# Designing an antibody against a Zixibacteria helix-hairpin-helix protein

The target was the helix-hairpin-helix DNA-binding motif class 1 domain-containing protein from unclassified candidate division Zixibacteria, possibly just one domain of it.

Target sequence: MSNSQNENRSQDPEFRTSSIHQNPRKKKIDLNSASASELQLLPQIGPALSQRIIDYRKTKGKFQKIEDLMKVSGIGPKTFEKIKDLIIVK

Starting antibody Fv, with heavy (HC) and light (LC) chains each numbered sequentially: VH: QVQLQQSAAELARPGASVKMSCKASGYTFTSYFMHWIKQRPGQGLEWIGYILQSIDLTEYNQKFRDKTTLTADKSSSTAYMQLSSLTSEDSAVYYCARQSLTDLGFDYWGQGTLVTVSA VL: QAVVTQESALTTSPGETVTLTCRSSTGAITDDITVNWVQEKPDHLFTGLIGGDNKRVPGVPARFSGSLIGDKAALTITGAQTEDEAIYFCALQYENDVVFGGGTKLTVL

A model of the two together, with the target as the first chain:
């Protein structure tokens, strides 16, 4: 039961309407389409690791979830923890 | 209430194998690392490895790669560690401990499984 | 592989501030290394105290804090209590390796 339900959307059901318009995507980098230079914007991701990420998606297939990044050689729990909020899988 | 319940103590002979379990409750099992740690009597802690079930990832301390096999069963929320080719060096208490993906804290530990290897 | 060194034993008194340290043989402990602190009480009762970025595990008393001091990681207990008598381990987590220190036995008299 990790997902707390805000029972019945309380009395402000559409309080977040302003957030459904355009969201800026400059904060999240798509692991499946990003270039090496875009990946290097991520903390602790240098030229070698960015290329390993690209090589991984070309040889092993698209990332299915962001945690799959830890299957890339040289990317472990610490690097993932630092970048997990900056990446997305589309 | 997060709990990690480990299986009962094992008594084994040299050359045998044992498989112990760590049953998790009170949280989403697949969303945390499950680590295994060895403590020999009068000695500190040695890290064995971890499993992250959501992506089928295991990592091992190289010292234990040929000694241990880490698996998990998502449906029973249970992690397993098998020790093979037992020697007296394997006599120890073995712990499971979960680690958060968010802050990497080792927050909850099992009670330990004692393995005794004797001829 | 790194060797992680802690004081073997420390003695303090109730109400005192005590600092336990954790050193890596490979050099200074920097913020690219995750530091965990865990407590062992009799019999083999392990609980986590401090996780990455020195975040206190939920439910751990505020008197426990983690920090980097010089080249070392440190666990500070501000206002030690008798129930803090225990063995304290640090764990240094590198990308694909976790190394525990030898543990510090803290006596509170």
């Amino acid at each position: 039961m990790s997902n707390s339900q805000n029972e019945n959307r309380s009395q402000d059901p559409e309080f977040r309407t302003s957030s459904i318009h355009q969201n800026p995507r400059k904060k999240k980098i798509d692991l499946n389409s990003a270039s090496a230079s875009e990946l290097q914007l991520l903390p602790q991701i240098g030229p070698a690791l960015s290329q390993r990420i690209i090589d991984y998606r070309k040889t092993k297939g698209k990332f299915q979830k962001i945690e799959d990044l830890m299957k890339v050689s040289g990317i472990g729990p610490k690097t993932f923890e630092k970048i997990k909020d900056l990446i997305i899988v589309k | 209430q997060v709990q990690l319940q480990q299986s009962a103590a094992e008594l084994a002979r040299p050359g045998a194998s044992v498989k112990m379990s760590c049953k998790a409750s009170g949280y989403t099992f697949t969303s945390y690392f499950m680590h295994w740690i060895k403590q020999r009597p009068g000695q500190g802690l040695e890290w064995i490895g971890y499993i992250l079930q959501s992506i089928d990832l295991t990592e091992y301390n190289q010292k234990f790669r040929d000694k241990t096999t880490l698996t998990a069963d998502k449906s029973s929320s249970t992690a397993y560690m098998q020790l093979s080719s037992l020697t007296s060096e394997d006599s120890a208490v073995y712990y499971c401990a979960r680690q958060s993906l968010t802050d990497l804290g080792f927050d909850y530990w099992g009670q330990g499984t004692l393995v005794t290897v004797s001829a | 592989q790194a060797v992680v060194t802690q004081e073997s034993a420390l003695t303090t008194s109730p109400g005192e501030t005590v600092t336990l340290t954790c050193r890596s043989s490979t050099g200074a402990i920097t913020d690219d290394i995750t530091v965990n602190w865990v407590q062992e009480k009799p019999d083999h009762l392990f609980t986590g105290l401090i996780g990455g970025d020195n975040k206190r595990v939920p439910g751990v008393p505020a008197r426990f804090s983690g920090s980097l001091i010089g080249d070392k990681a440190a666990l500070t207990i501000t206002g030690a209590q008798t129930e803090d008598e225990a063995i304290y381990f640090c764990a240094l987590q590198y990308e694909n390796d976790v190394v525990f220190g030898g543990g510090t036995k803290l006596t509170v008299l």

All structures and effects on binding described here were computed, and none was measured in an experiment.

## The heavy chain loops and their light chain neighbours

The first mutant replaced Y with L at HC position 50 and T with V at HC position 102. Its predicted grip on the target loosened. HC Y50 had rested against target P77, while HC T102 had only grazed target E81 and K84. Losing an aromatic ring beside proline may have hurt, but no reliable model of the complex emerged to separate the two replacements.

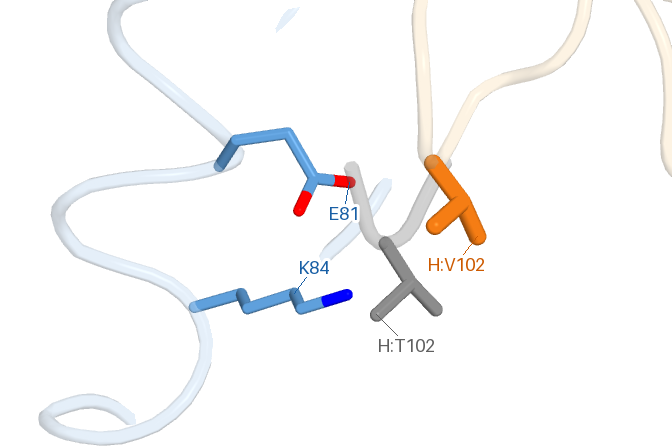
T to V at HC 102 near target E81 and K84, with the old side chain gray, the new one orange and target residues blue. The close-ups each come from a single predicted structure, whose polar contacts are dashed; the text follows the consensus of the predictions, so the two can differ.

Against the current lead, still the starting design, a mutant with F to L at HC 33, L to M at HC 52 and I to T at HC 55 tied on predicted affinity. HC L33 kept target P77 but lost M70, and HC T55 kept target K65 and E67 but lost D68 and K71. Meanwhile HC M52 settled against target E67 and M70, and HC Y50 and L57 also reached M70. These gains plausibly offset the losses.

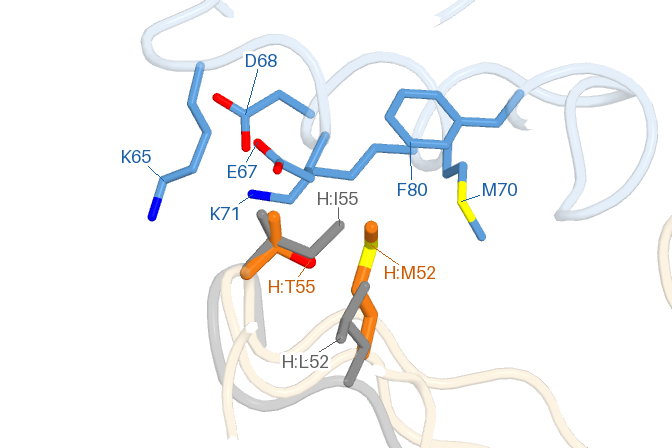
I to T at HC 55 and L to M at HC 52, with target K65, E67, D68, M70, K71 and F80.

The binder was next changed by Y to F at HC 50, L to S at HC 104 and T to I at LC 34, with no net effect on predicted binding. HC F50 still met target P77, suggesting the hydroxyl was dispensable. The small HC S104 gave up leucine's packing against target P77, K78 and E81, but LC I34 covered K78 and E81 instead. The salt bridge to target K78 passed from LC D53 to LC D32.

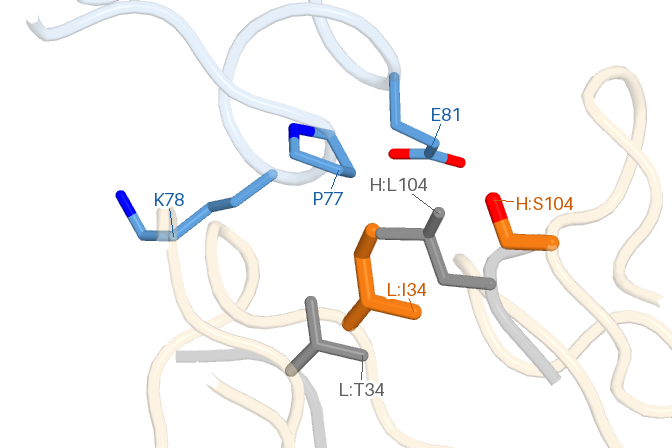
L to S at HC 104 and T to I at LC 34, with target P77, K78 and E81.

With T to S at HC 102 alone, the modelled grip neither tightened nor loosened. Both residues merely brushed target E81 and K84, so threonine's methyl group apparently contributed little. Elsewhere, LC E95 gained a hydrogen bond to the backbone of target T79, and LC D53 lost its salt bridge with target K78.

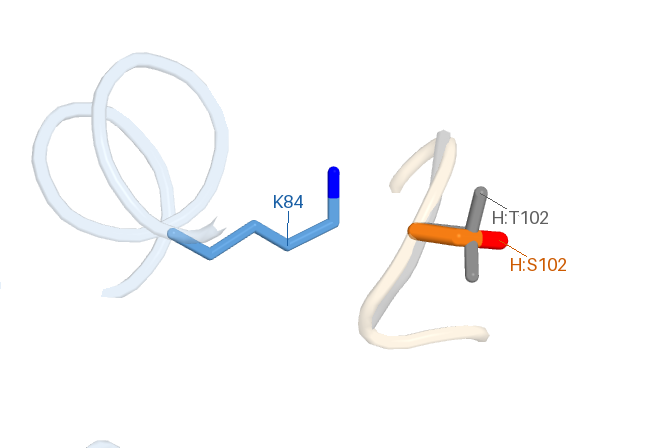
T to S at HC 102, beside target K84.

A mutant combining L to Y at HC 57, L to N at HC 101 and E to S at LC 95 lost heavily to the current lead on predicted affinity. LC E95 had hydrogen-bonded to target T79 and the backbone of G76, which a short serine might not reach. The leucines had lain lightly against target M70 and F80, respectively. With no trustworthy binding arrangement for the mutant, any of the replacements could have been responsible.

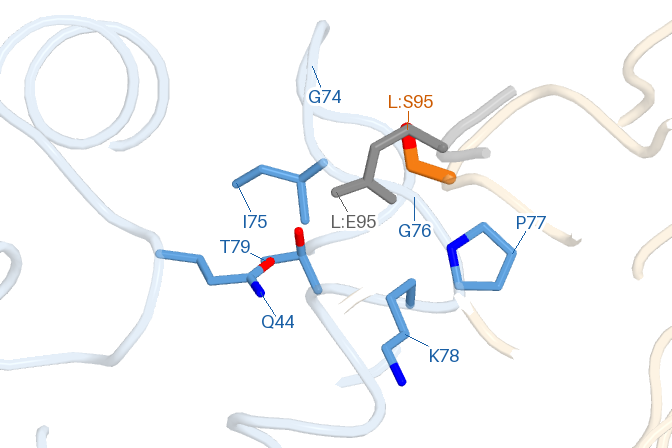
E to S at LC 95, overlaid on the earlier design's pose, with target Q44 and G74 through T79.

## CDR-H2 and the target's K65 to K71 stretch

Replacing F with M at HC 33, S with L at HC 54 and I with V at HC 55 had no net effect on computed binding. HC V55 preserved isoleucine's contacts with target K65, E67, D68 and K71. HC L54 traded a backbone hydrogen bond to target K65 for packing against K65 and E67. HC M33 lost target M70, but HC L57 and L101 picked it up, perhaps compensating.

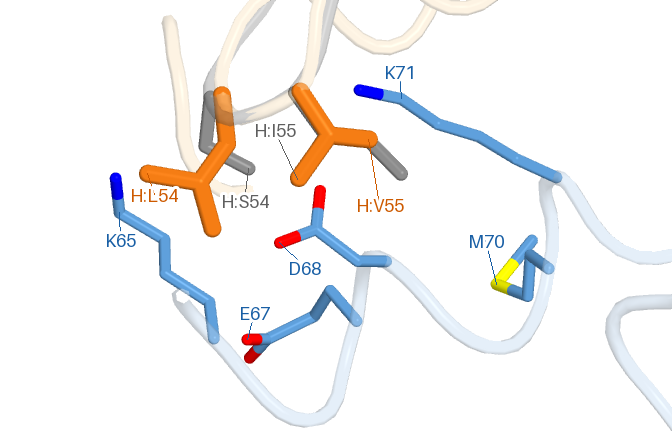
I to V at HC 55 and S to L at HC 54, with target K65, E67, D68, M70 and K71.

With I to K at HC 55 and Q to M at LC 93, the predicted grip loosened sharply. HC I55 had nestled among target K65, E67, D68 and K71, whereas LC Q93 had scarcely reached target P77. A long, charged lysine may fit poorly between the target's own lysines despite the nearby acids. That remained a guess, since the replacements came together and the mutant could not be placed with confidence.

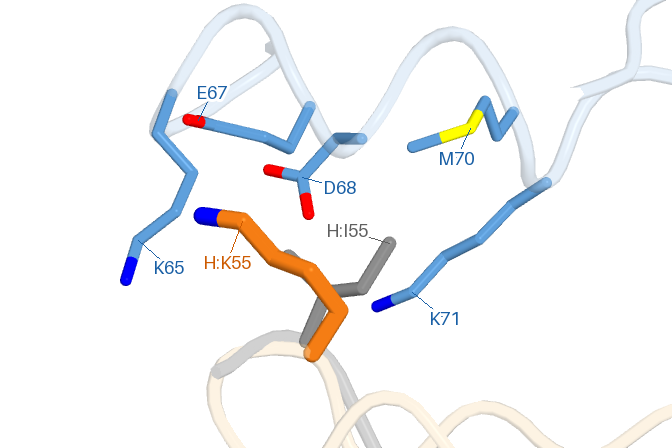
I to K at HC 55, overlaid on the earlier design's pose, with target K65, E67, D68, M70 and K71.

## The CDR3 loops and CDR-H2

The mutant carrying T to S at HC 102, D to S at HC 103 and N to H at LC 96 won on predicted affinity and became the current lead. LC H96 hydrogen-bonded to the backbone of target I75, where asparagine had made no lasting contact. LC E95 gave up its hydrogen bond to target G76 and leaned on G74, while HC Y50 left target P77 and HC L57 met M70.

The HC 102 replacement had been neutral alone, pointing toward the other two. Histidine's new bond offered one explanation, though removing the charge at HC 103 could have helped without any direct contact.

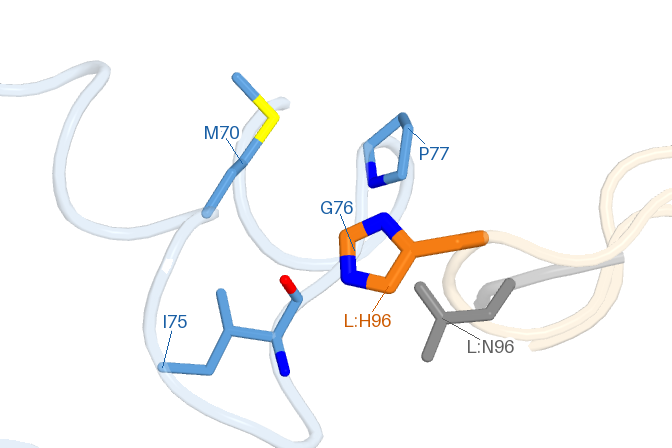
N to H at LC 96, with target M70, I75, G76 and P77.

That lead was changed by S to K at HC 54 and Y to H at LC 94. Predicted binding improved, and both replacements were carried forward. HC S54 had offered a backbone hydrogen bond to target K65, whereas lysine lay along K65 and E67 and formed a salt bridge with E67. Neither residue at LC 94 engaged the target steadily, making the charge pair the likelier cause, although it was not tested alone.

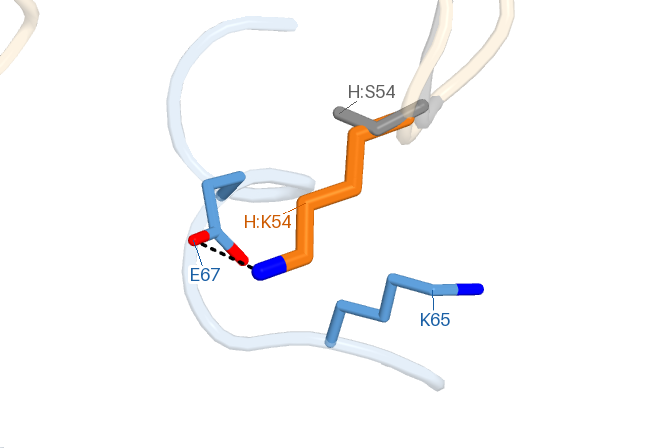
S to K at HC 54, with target K65 and E67.

L to I at HC 101 left the predicted grip about where it was. Leucine had skimmed target E67, M70, F80, E81 and K84, while isoleucine sat more firmly against F80 alone. Either hydrophobic shape seemed acceptable, and the lead kept leucine.

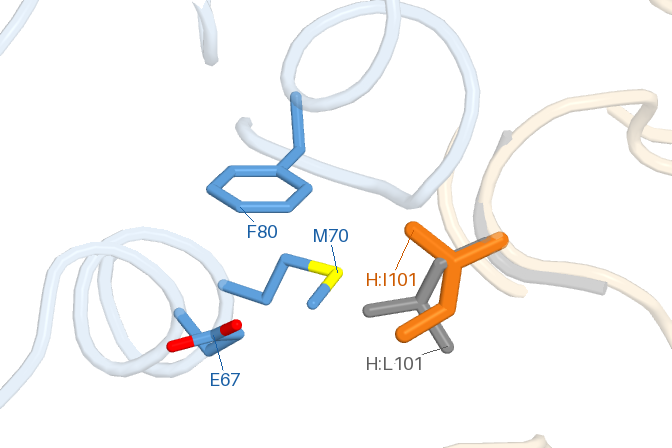
L to I at HC 101, with target E67, M70 and F80.

Against the current lead, the mutant with I to T at HC 55 and S to N at HC 102 lost on predicted affinity. HC T55 retained the backbone hydrogen bond to target K71, but its packing shifted from K71 toward K65. HC N102 gained a hydrogen bond to target K84, which serine had hardly reached. The contacts did not explain the decline, and threonine at HC 55 had appeared in an earlier tie.

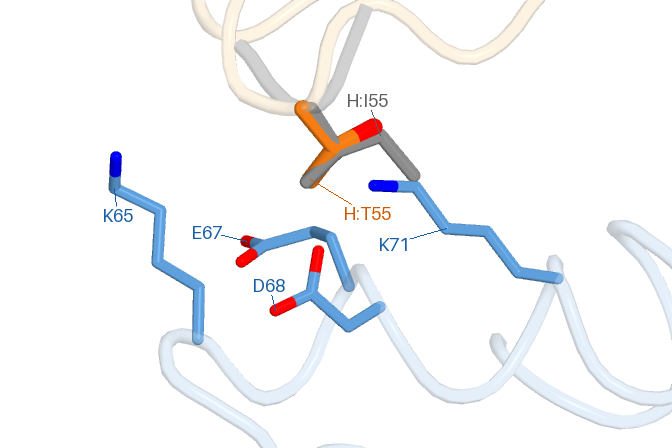
I to T at HC 55, with target K65, E67, D68 and K71.

The binder then received K to D at HC 54, L to V at HC 101 and L to R at HC 104. Predicted binding was severely impaired, and no dependable complex was obtained. Aspartate would put a negative charge where lysine had paired with target E67. Arginine would bring a positive one near target K78, where HC L104 had also covered P77 and E81. Either repulsion was plausible, and the shorter valine at HC 101 could not be cleared.

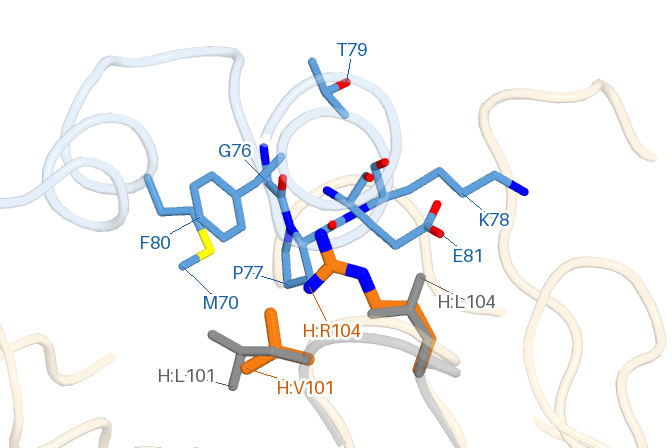
L to R at HC 104 and L to V at HC 101, overlaid on the earlier design's pose, with target M70 and G76 through E81.

The modelled grip of the mutant with I to N at HC 55 was neither tighter nor looser. Asparagine lost isoleucine's packing against target D68 and K71 but hydrogen-bonded to D68 and the backbone of E67. Its own backbone still bonded to target K71. Polar bonds apparently could substitute for hydrophobic contact here, perhaps aided by HC L52 and L57 closing in on target E67 and K71.

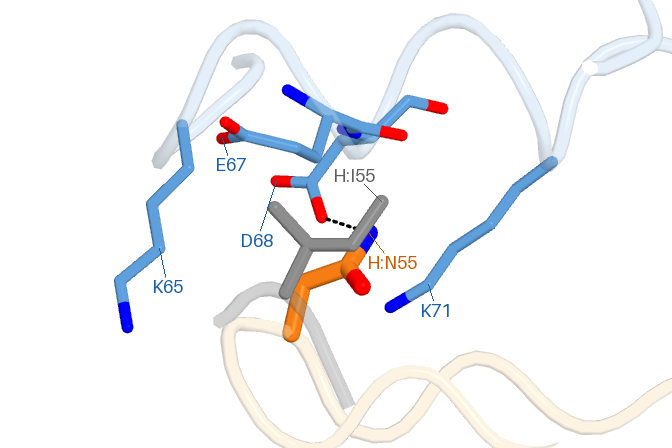
I to N at HC 55, with the old binder overlaid on the new pose, among target K65, E67, D68 and K71.

## Around target M70 and the K78 to K82 helix

A mutant with L to D at HC 101, L to Y at HC 104 and D to R at LC 53 fell far behind the current lead on predicted affinity. It had no credible bound model, leaving several suspects. HC D101 would bring charge near hydrophobic target F80 and acidic E67 and E81. HC Y104 might crowd leucine's spot beside target P77, and LC R53 would face target K78, aspartate's former salt bridge partner.

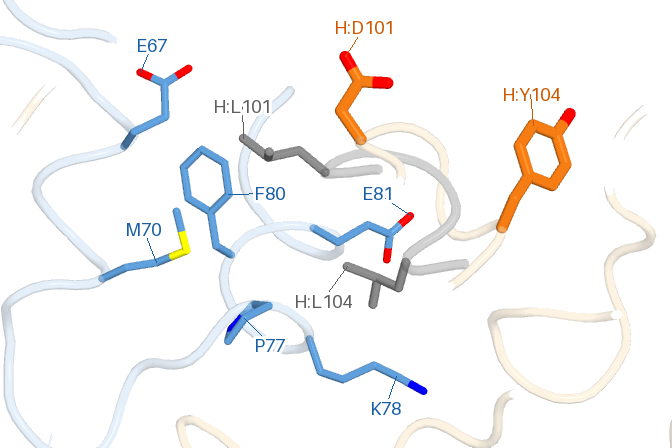
L to Y at HC 104 and L to D at HC 101, overlaid on the earlier design's pose, with target E67, M70, P77, K78, F80 and E81.

The single replacement L to F at HC 52 enhanced predicted binding and gave a new lead. Leucine had only just reached target M70, while phenylalanine pressed against both M70 and E67. The broad ring probably filled spare room, and aromatic rings pair well with methionine. HC L101 also settled against target F80, and LC D53 gained a salt bridge with target K82.

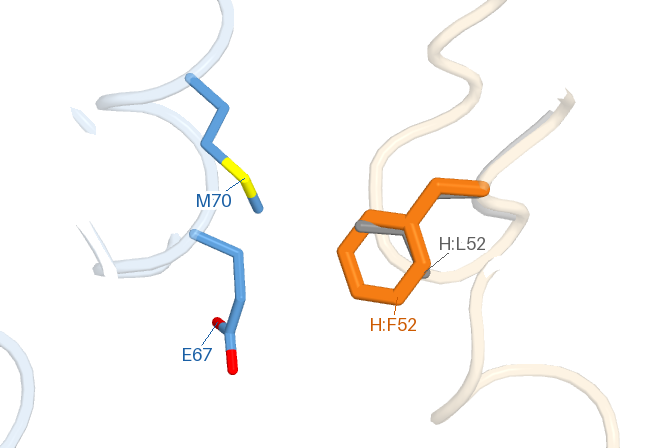
L to F at HC 52, with target E67 and M70.

With S to G at HC 100 and D to G at LC 53, the predicted grip loosened. LC G53 lost the salt bridge with target K82, though it also removed a like charge near E81. HC G100 faintly touched target E14, where serine had had no steady partner. New contacts from HC L101 to target P77 and LC H96 to target M70 did not make up the difference. The lost bridge or glycine's added flexibility could have been the cause.

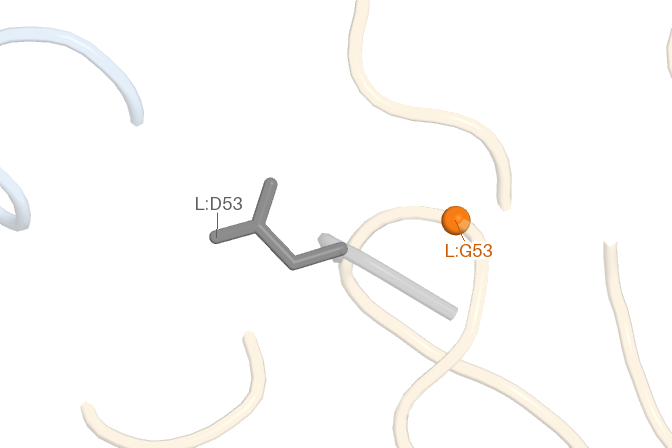
D to G at LC 53, with the old binder overlaid on the new pose and no target residue close enough to draw.

## What the target wants from a binder

The best design carried F52, K54, S102 and S103 in the HC and H94 and H96 in the LC. It was predicted to bind far better than the start, with a confidently modelled interface.

Its sequence: VH: QVQLQQSAAELARPGASVKMSCKASGYTFTSYFMHWIKQRPGQGLEWIGYIFQKIDLTEYNQKFRDKTTLTADKSSSTAYMQLSSLTSEDSAVYYCARQSLSSLGFDYWGQGTLVTVSA VL: QAVVTQESALTTSPGETVTLTCRSSTGAITDDITVNWVQEKPDHLFTGLIGGDNKRVPGVPARFSGSLIGDKAALTITGAQTEDEAIYFCALQHEHDVVFGGGTKLTVL

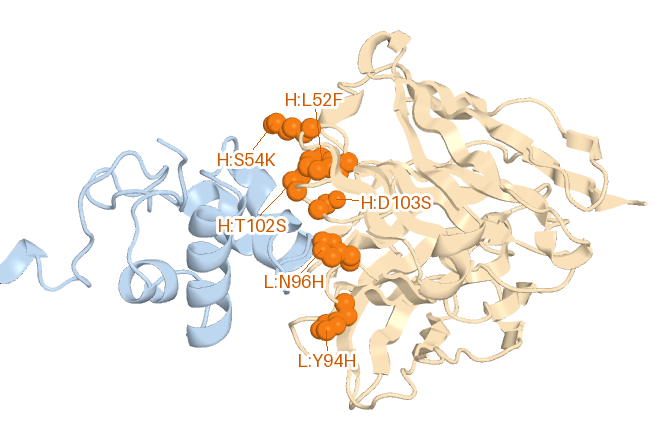
The whole final complex, with the target pale blue, the binder pale orange and side chains that differ from the start as orange spheres.

The predictions favored hydrophobic cover over target M70, P77 and F80, supplied by HC F33, F52, L57, L104 and either leucine or isoleucine at HC 101. Phenylalanine at HC 52 was the only gain traced to a single replacement. HC 55 suited a compact, uncharged residue, with isoleucine or asparagine scoring alike and both bonding through their backbone to target K71.

Around that core, the models favored complementary charges: HC K54 with target E67, LC D53 with target K82 and LC K55 with target E81. The target's G74 to G76 loop offered backbone hydrogen bonds, taken by LC E95 in the best design and by LC H96 when it was introduced.

The predictions argued against reversing the charge at HC 54 or LC 53, putting charge at HC 55, 101 or 104, shortening LC E95, or giving up the ring at HC 50. Each of those changes was tried only alongside others, so each is a caution rather than a rule.